The target is a metallophosphoesterase family protein from Achromobacter.

Target sequence: MKDTIQAQRIPISEEGALVLIADVHSNIAALDAVIAETGGRRVFVCAGDITGYYTEPNEVCEKLREMSAICIKGNHDKYVLGELEYPSSREEKYRVTENRKTLTAENRNWLACLPDQATLLVSPAFAGEADQPVEICIAHGSPRDIEEYIYPDTPIDFLTRDEPGFLVLGHTHHPMWRQAGALQVINPGSVGQVRDRKPGASYATLMPFSGKVEFHRAYYDVPTYQSHLTHEGVHSSMVQILSRS

Starting minibinder: MIEVEVEDIVPPSMTKSQILRHMMRLAVRELRRRGLPDDAPSTLTIGEPDADGNREARKIVYV

Predicted complex (target, then binder):
């Protein structure tokens, strides 16, 4: 079987960190809070679901493009693009049609060109040929299925490998750090729609050379955003989820 | 947009991660020789094994 991998070398400083995000879901208020906390010059890695659920897909796409964020598609991005089918009964909550109608042609084309998975090879900016890069794989649900849920208690023996590296996931909207052999499996949680009953925008930082992972919560004016979402006709359960505690 | 291609024949003992690192090294060397950025997105294709288990690896960098 021919194998095709989307890959990118990432030069960073020895003390540098990657900002790991996922499941932004068209929530610009949440994304802006993460950016304000981390600064715009950091390397951002987005494990998909840039669009869907909420109401600012263009602003989110434009911000990620401006930062040169390294992004993959999530299942909601594929629904919006018409690349993956979803049950019509979910439209009231998913807002796939509304996100599709709202996207400009430029942002839709950018989104369409994103890969389903990517592999980053991270090295110091002045690294020579003998230096060993840190391997970071990015997938949305799992490497085998874009819609697979990998929760903290999901069996992950199938991910086990001997070679050190990182796998960054999204999809569950739950922060997670686990190990499968030498592979470290990280989900930064959801920027746009946290599901762990802690309001705000979930994200993580990874210092790839030390292996240090930290989980963070950036706060934004959730009540004001909820008023905006209600005015826009977002399903009440999708508005209320943002302030659960 | 400039496409920079490198290719090699890799032995069956190389893992996918080893192939990734090897082909990145070849690509970085060629990109630096041309004075081009070495951090652009790329596609790596690994072909079917031949009779000896060797595979063709082909990397295209989109600069």
């Amino acid at each position: 079987m021919k194998d095709t991998i989307q890959a990118q070398r990432i030069p960073i400083s020895e003390e540098g960190a990657l900002v790991l995000i996922a499941d932004v879901h068209s929530n610009i208020a949440a994304l802006d809070a993460v950016i304000a906390e981390t600064g715009g010059r950091r390397v951002f890695v987005c494990a998909g679901d840039i669009t869907g659920y909420y109401t600012e897909p263009n602003e989110v796409c434009e911000k990620l493009r401006e930062m040169s964020a390294i992004c993959i598609k999530g299942n909601h991005d594929k629904y919006v693009l018409g690349e993956l089918e979803y049950p019509s009964s979910r439209e009231e909550k998913y807002r796939v049609t509304e996100n599709r109608k709202t996207l400009t042609a430029e942002n839709r084309n950018w989104l369409a060109c994103l890969p389903d998975q990517a592999t980053l090879l991270v090295s110091p900016a002045f690294a020579g040929e003998a230096d060993q890069p840190v391997e970071i794989c990015i997938a949305h649900g799992s490497p085998r299925d874009i819609e697979e849920y990998i929760y903290p208690d999901t069996p992950i023996d199938f991910l086990t490998r001997d070679e050190p590296g990182f796998l960054v996931l999204g999809h569950t909207h739950h922060p997670m750090w686990r190990q499968a052999g030498a592979l470290q499996v990280i989900n930064p949680g959801s920027v746009g729609q946290v599901r762990d009953r802690k309001p705000g925008a979930s994200y993580a930082t990874l210092m790839p050379f030390s292996g240090k992972v930290e989980f963070h919560r950036a706060y934004y004016d959730v009540p004001t955003y909820q008023s905006h979402l209600t005015h826009e006709g977002v399903h009440s359960s999708m508005v209320q989820i943002l302030s659960r505690s | 947009m400039i496409e920079v291609e490198v290719e090699d024949i890799v032995p069956p003992s190389m893992t996918k991660s080893q192939i990734l690192r090897h082909m990145m090294r070849l690509a970085v060397r060629e990109l630096r020789r041309r004075g081009l950025p070495d951090d652009a997105p790329s596609t790596l294709t690994i072909g079917e094994p031949d009779a000896d288990g060797n595979r063709e690896a082909r990397k295209i960098v989109y600069v």

Nothing was measured in the lab: every structure and outcome here is a computed prediction.

The first mutant was D39N, in a binder loop where the aspartate lay against target P11 and made a backbone hydrogen bond to Q8. Modelling suggested better binding than for the starting design, so this became the template, the best design so far. Asparagine kept the same contacts, which left the benefit of removing the charge unexplained.

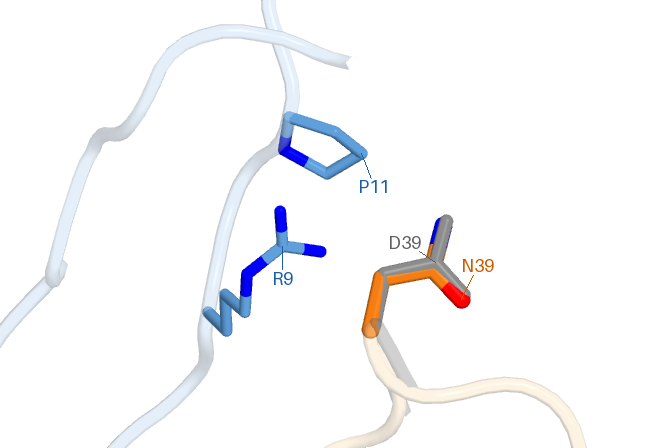
D39N near target R9 and P11, with the old side chain gray, the new one orange and target residues blue. In every panel, a dashed line is a polar contact in that particular model; only those that persist from model to model count as bonds in the text.

S42L changed the binder's second strand, where serine paired backbone to backbone with target A7 and also hydrogen-bonded to that backbone through its hydroxyl. Predicted binding was far weaker than the template's. Leucine kept the pairing and leaned on A7, while contacts shifted along the binder's helix, with S17 releasing target E163. The site probably had too little room for leucine.

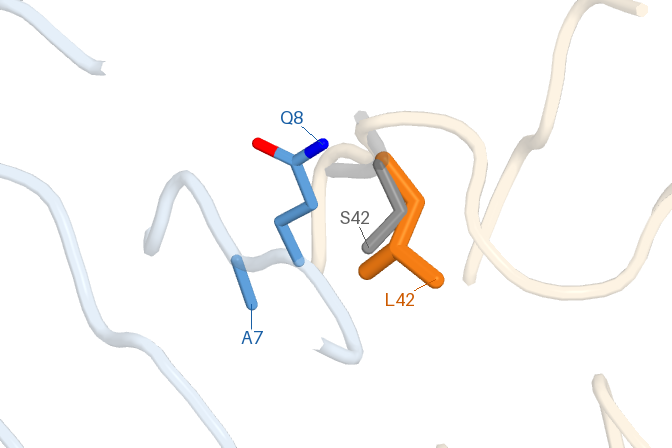
S42L beside target A7 and Q8.

D38S replaced a loop aspartate that rested against target R9 and formed a salt bridge with it. The mutant was expected to fall well short of the template. Serine still hydrogen-bonded to R9, but a short, neutral side chain was apparently a poor substitute for the opposite charge.

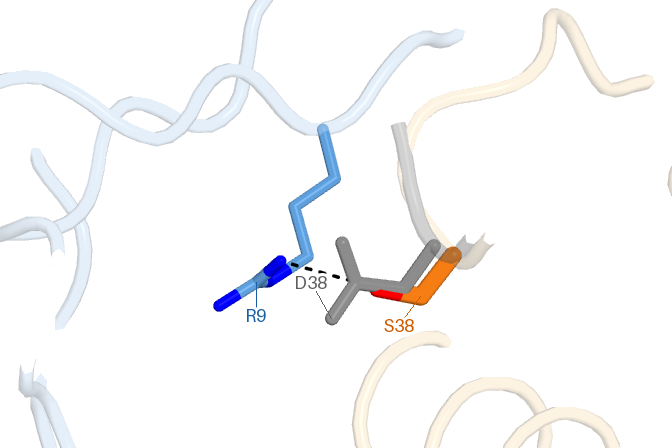
D38S with target R9.

I46H lay farther along the second strand, where isoleucine paired with the backbone of target D3. The modelled grip was much looser, and the binder could not be placed reliably. Isoleucine favors strands, and the more polar histidine may have unsettled this end of the pairing.

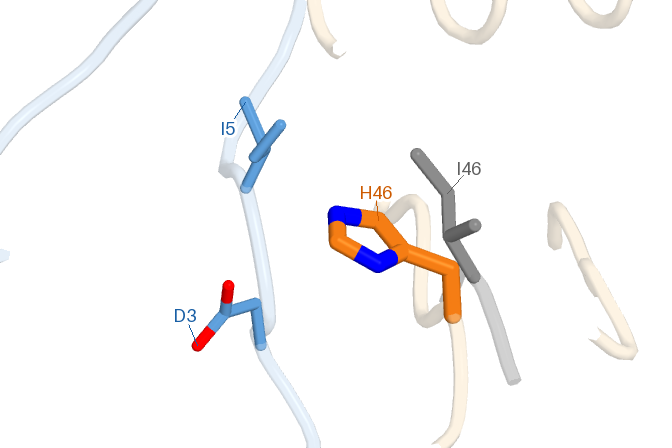
I46H near target D3 and I5.

L44K/T45E altered the middle of that strand. L44 had paired with target I5 and packed against it, while T45 touched target K2. With both mutations, the binder was predicted to bind far less strongly. No dependable complex emerged. A charge beside the hydrophobic I5 was a plausible cause, but the two effects could not be separated.

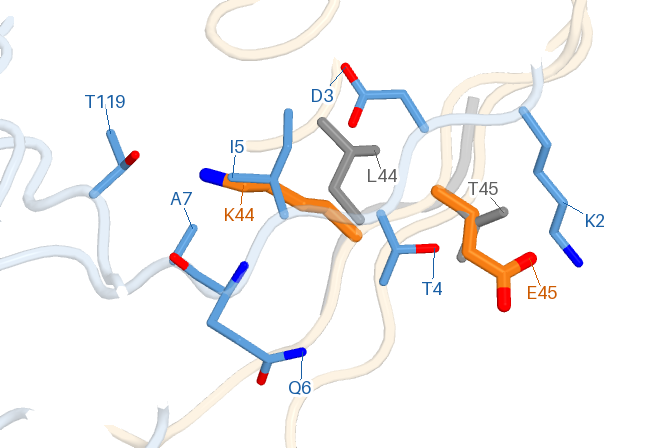
L44K/T45E laid onto the earlier design's pose, with target K2 through A7 and T119.

E7R/G47A combined a first-strand position that had no lasting target contact with a loop glycine that grazed target M1. The calculation suggested better binding, and both mutations entered the template. R7 made no steady contact either, A47 only brushed target K2, and binder E48 lost its hydrogen bonds to the M1 and K2 backbone. None of this accounted for the gain.

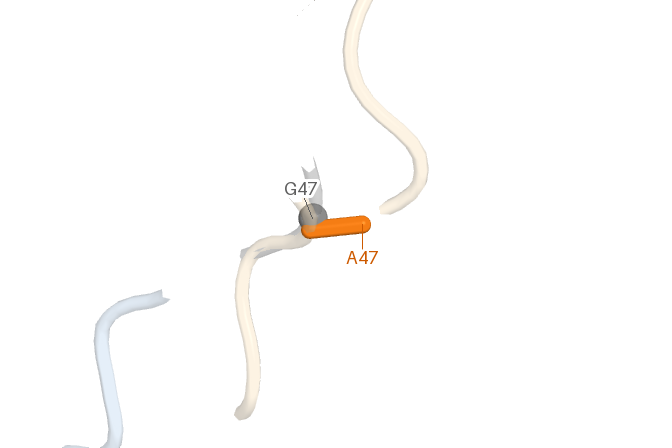
G47A, with no target residue close enough to draw.

R32Y/E48F replaced a helix arginine that sat near the like-charged target R9 and a loop glutamate that lay against target M1 and K2. Computed binding strength was far below the template's. The binding mode became uncertain, so any relief of charge repulsion could not be seen. Either aromatic ring, or both, may have fitted poorly.

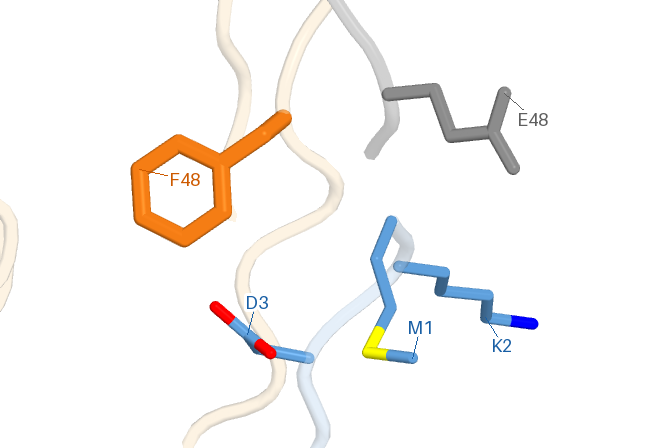
E48F laid onto the earlier design's pose, with target M1, K2 and D3.

S42A removed the hydroxyl that bonded to the backbone of target A7. This mutant was expected to roughly equal the template, and serine was retained. The strand pairing survived without the side-chain bond. Taken with S42L, this suggested that small size mattered more here than the hydroxyl.

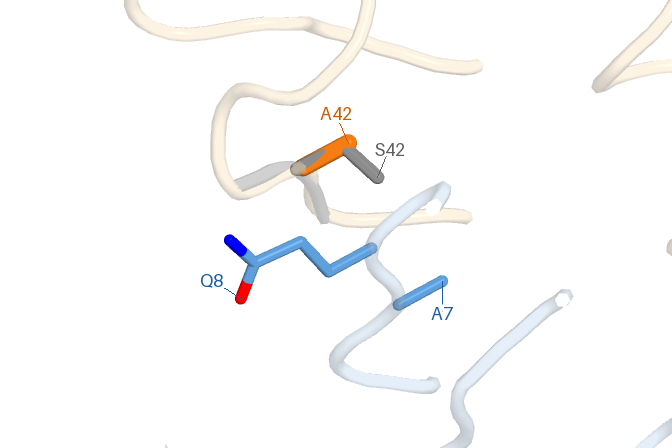
S42A beside target A7 and Q8.

K59L changed a third-strand lysine that just reached target A7. The predicted grip was tighter than before, and the mutant became the template. L59 had no steady target contact, but binder L20 moved from target I5 onto A7, T119 and L121, and binder M24 left P133. Leucine may have helped the helix settle, although some of these shifts had also accompanied the unfavorable S42L.

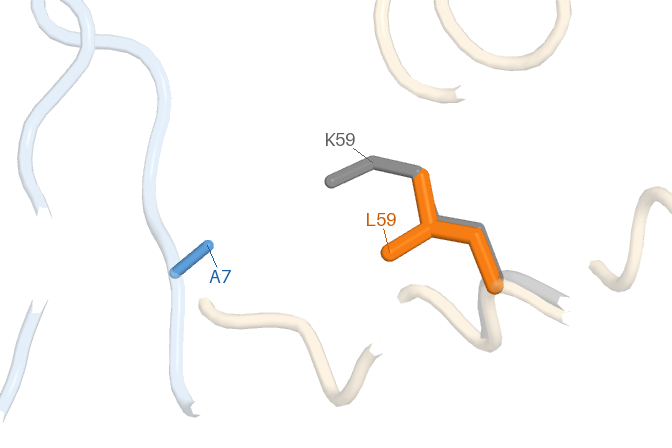
K59L near target A7.

L44S shortened the leucine that paired with and packed against target I5. Bearing serine, the binder was predicted to bind much less strongly. The backbone pairing remained while the side-chain packing disappeared, pointing to a need for hydrophobic contact with I5.

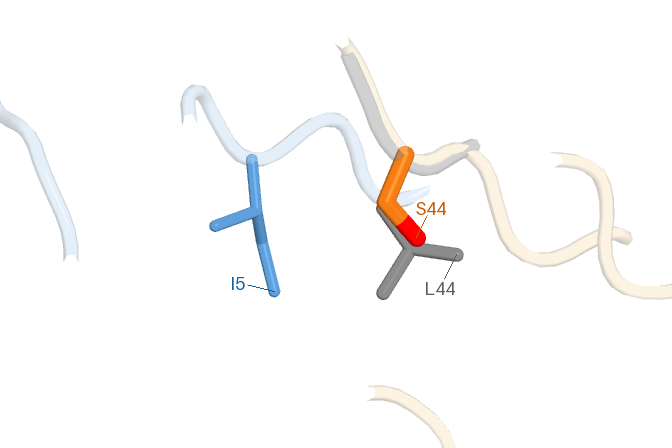
L44S opposite target I5.

Q18M replaced a helix glutamine in marginal contact with target E163. Modelling suggested essentially unchanged binding, and the template stood. Methionine was equally peripheral, and binder T15 no longer packed against E163. The position seemed to contribute little with either residue.

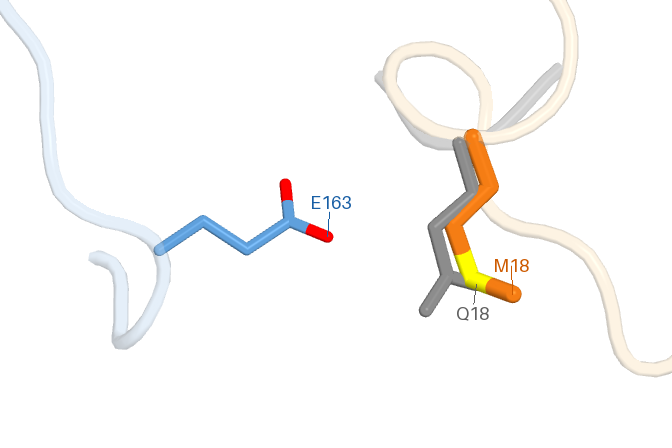
Q18M near target E163.

S42A was then tried in the template carrying K59L, again removing the hydroxyl bonded to target A7. Predicted binding strength was level with the template's, and the mutation was not kept. As before, the backbone pairing held and appeared to be enough.

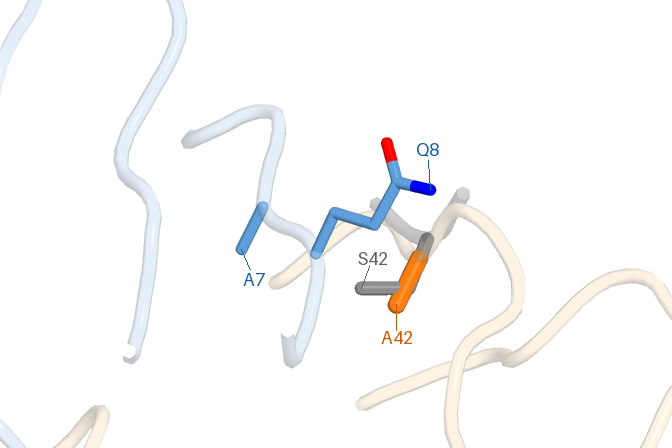
S42A with target A7 and Q8.

L44F put an aromatic ring in place of the leucine packed against target I5. The mutant was expected to fall far short of the template. Phenylalanine preserved the backbone pairing but did not pack on I5. Binder M24 gained contact with target Q8, while binder T43 lost its packing on Q6 and R55 its salt bridge to D3. With serine also disfavored, the site seemed to need leucine's size and shape as well as its hydrophobicity.

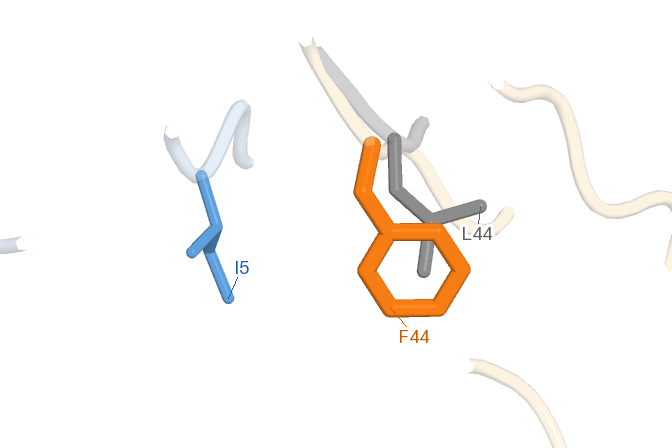
L44F opposite target I5.

V28I/S42A enlarged a helix valine that skimmed target R9 and once more removed the hydroxyl bonded to target A7. The modelled grip was no tighter or looser, so neither mutation was adopted. I28 now packed against R9, and binder M24 reached Q8. Since S42A alone had been neutral, the extra packing apparently added little.

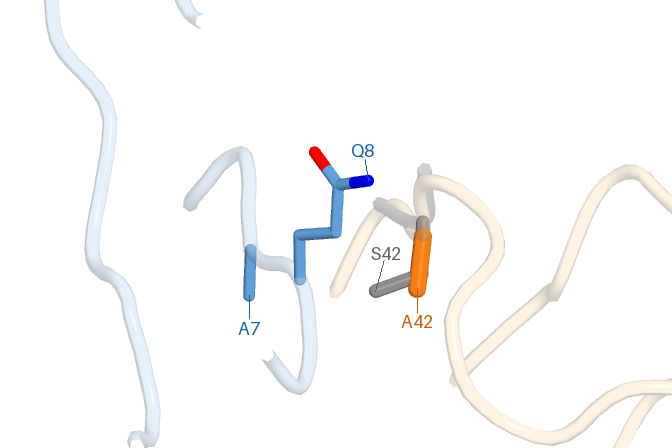
S42A, from the V28I/S42A mutant, beside target A7 and Q8.

E48Q neutralized the loop glutamate, which in this template touched target M1 and again hydrogen-bonded to the M1 and K2 backbone. The binder was predicted to bind with about the same strength, and glutamate stayed. Glutamine kept only the packing on M1, and the salt bridge from binder R55 to target D3 also went. These polar contacts looked dispensable.

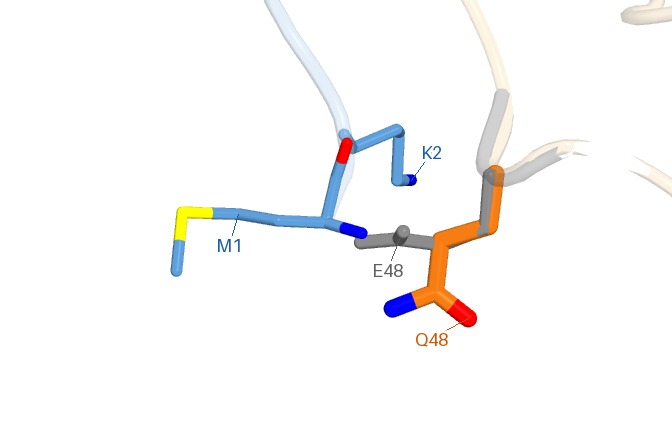
E48Q with target M1 and K2.

E48L made the same position, beside target M1 and K2, hydrophobic. The calculation suggested unchanged binding, and the template was kept. Leucine rested on M1 and gave up the same polar contacts as glutamine. The position thus seemed tolerant, though that did not settle which mutation had hurt R32Y/E48F.

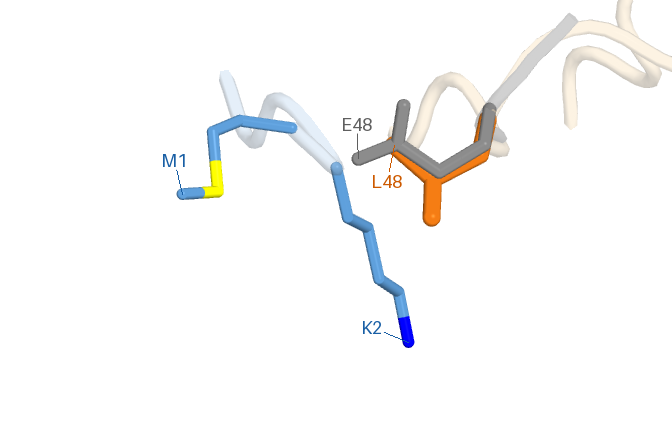
E48L with target M1 and K2.

A47G restored the original glycine in place of an alanine that by now had no persistent target contact. Computed binding was about level with the template's, so alanine remained. Glycine grazed target M1, and the bridge from binder R55 to D3 was lost. This hinted that E7R had supplied the earlier gain, but it was never tested alone, and K59L had been added since.

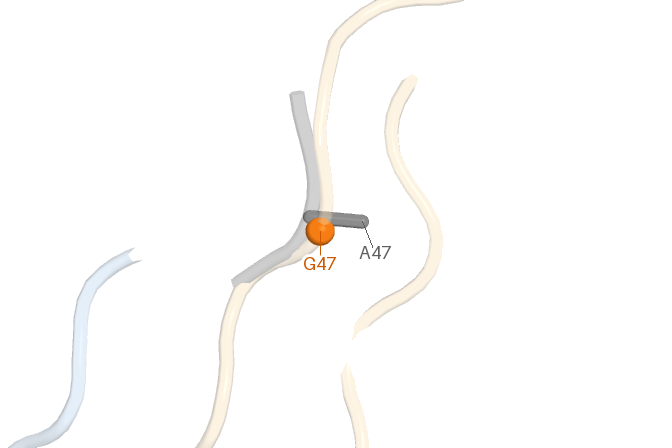
A47G, with no target residue near enough to show.

The best design was therefore E7R/D39N/G47A/K59L, which had a confidently modelled interface and was predicted to bind far better than the starting design.

Final sequence: MIEVEVRDIVPPSMTKSQILRHMMRLAVRELRRRGLPDNAPSTLTIAEPDADGNREARLIVYV

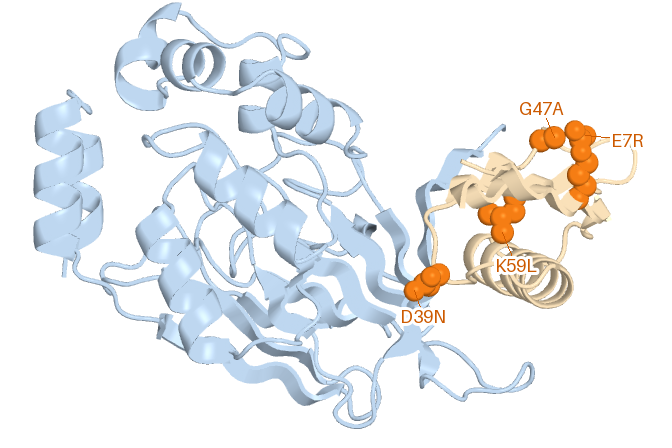
The final complex, with the target pale blue, the binder pale orange and side chains that differ from the start as orange spheres.

The predictions favored a binder that laid a strand along target D3, I5 and A7, pairing through binder positions 46, 44 and 42. That strand did best with serine or alanine at 42, leucine at 44 and isoleucine at 46, while the nearby loop needed aspartate at 38 to meet target R9. The helix supplied hydrophobic L20 and M24 against the patch around target L121, and R21 and R29 against target E135 and E129, although these binder positions were never varied. Asparagine at 39 and leucine at 59 were preferred for less direct reasons, and positions 18, 28, 47 and 48 tolerated the changes tried. The modelled changes to avoid were bulk at 42, a small polar or aromatic residue at 44, histidine at 46, loss of the charge at 38, and the combinations L44K/T45E and R32Y/E48F.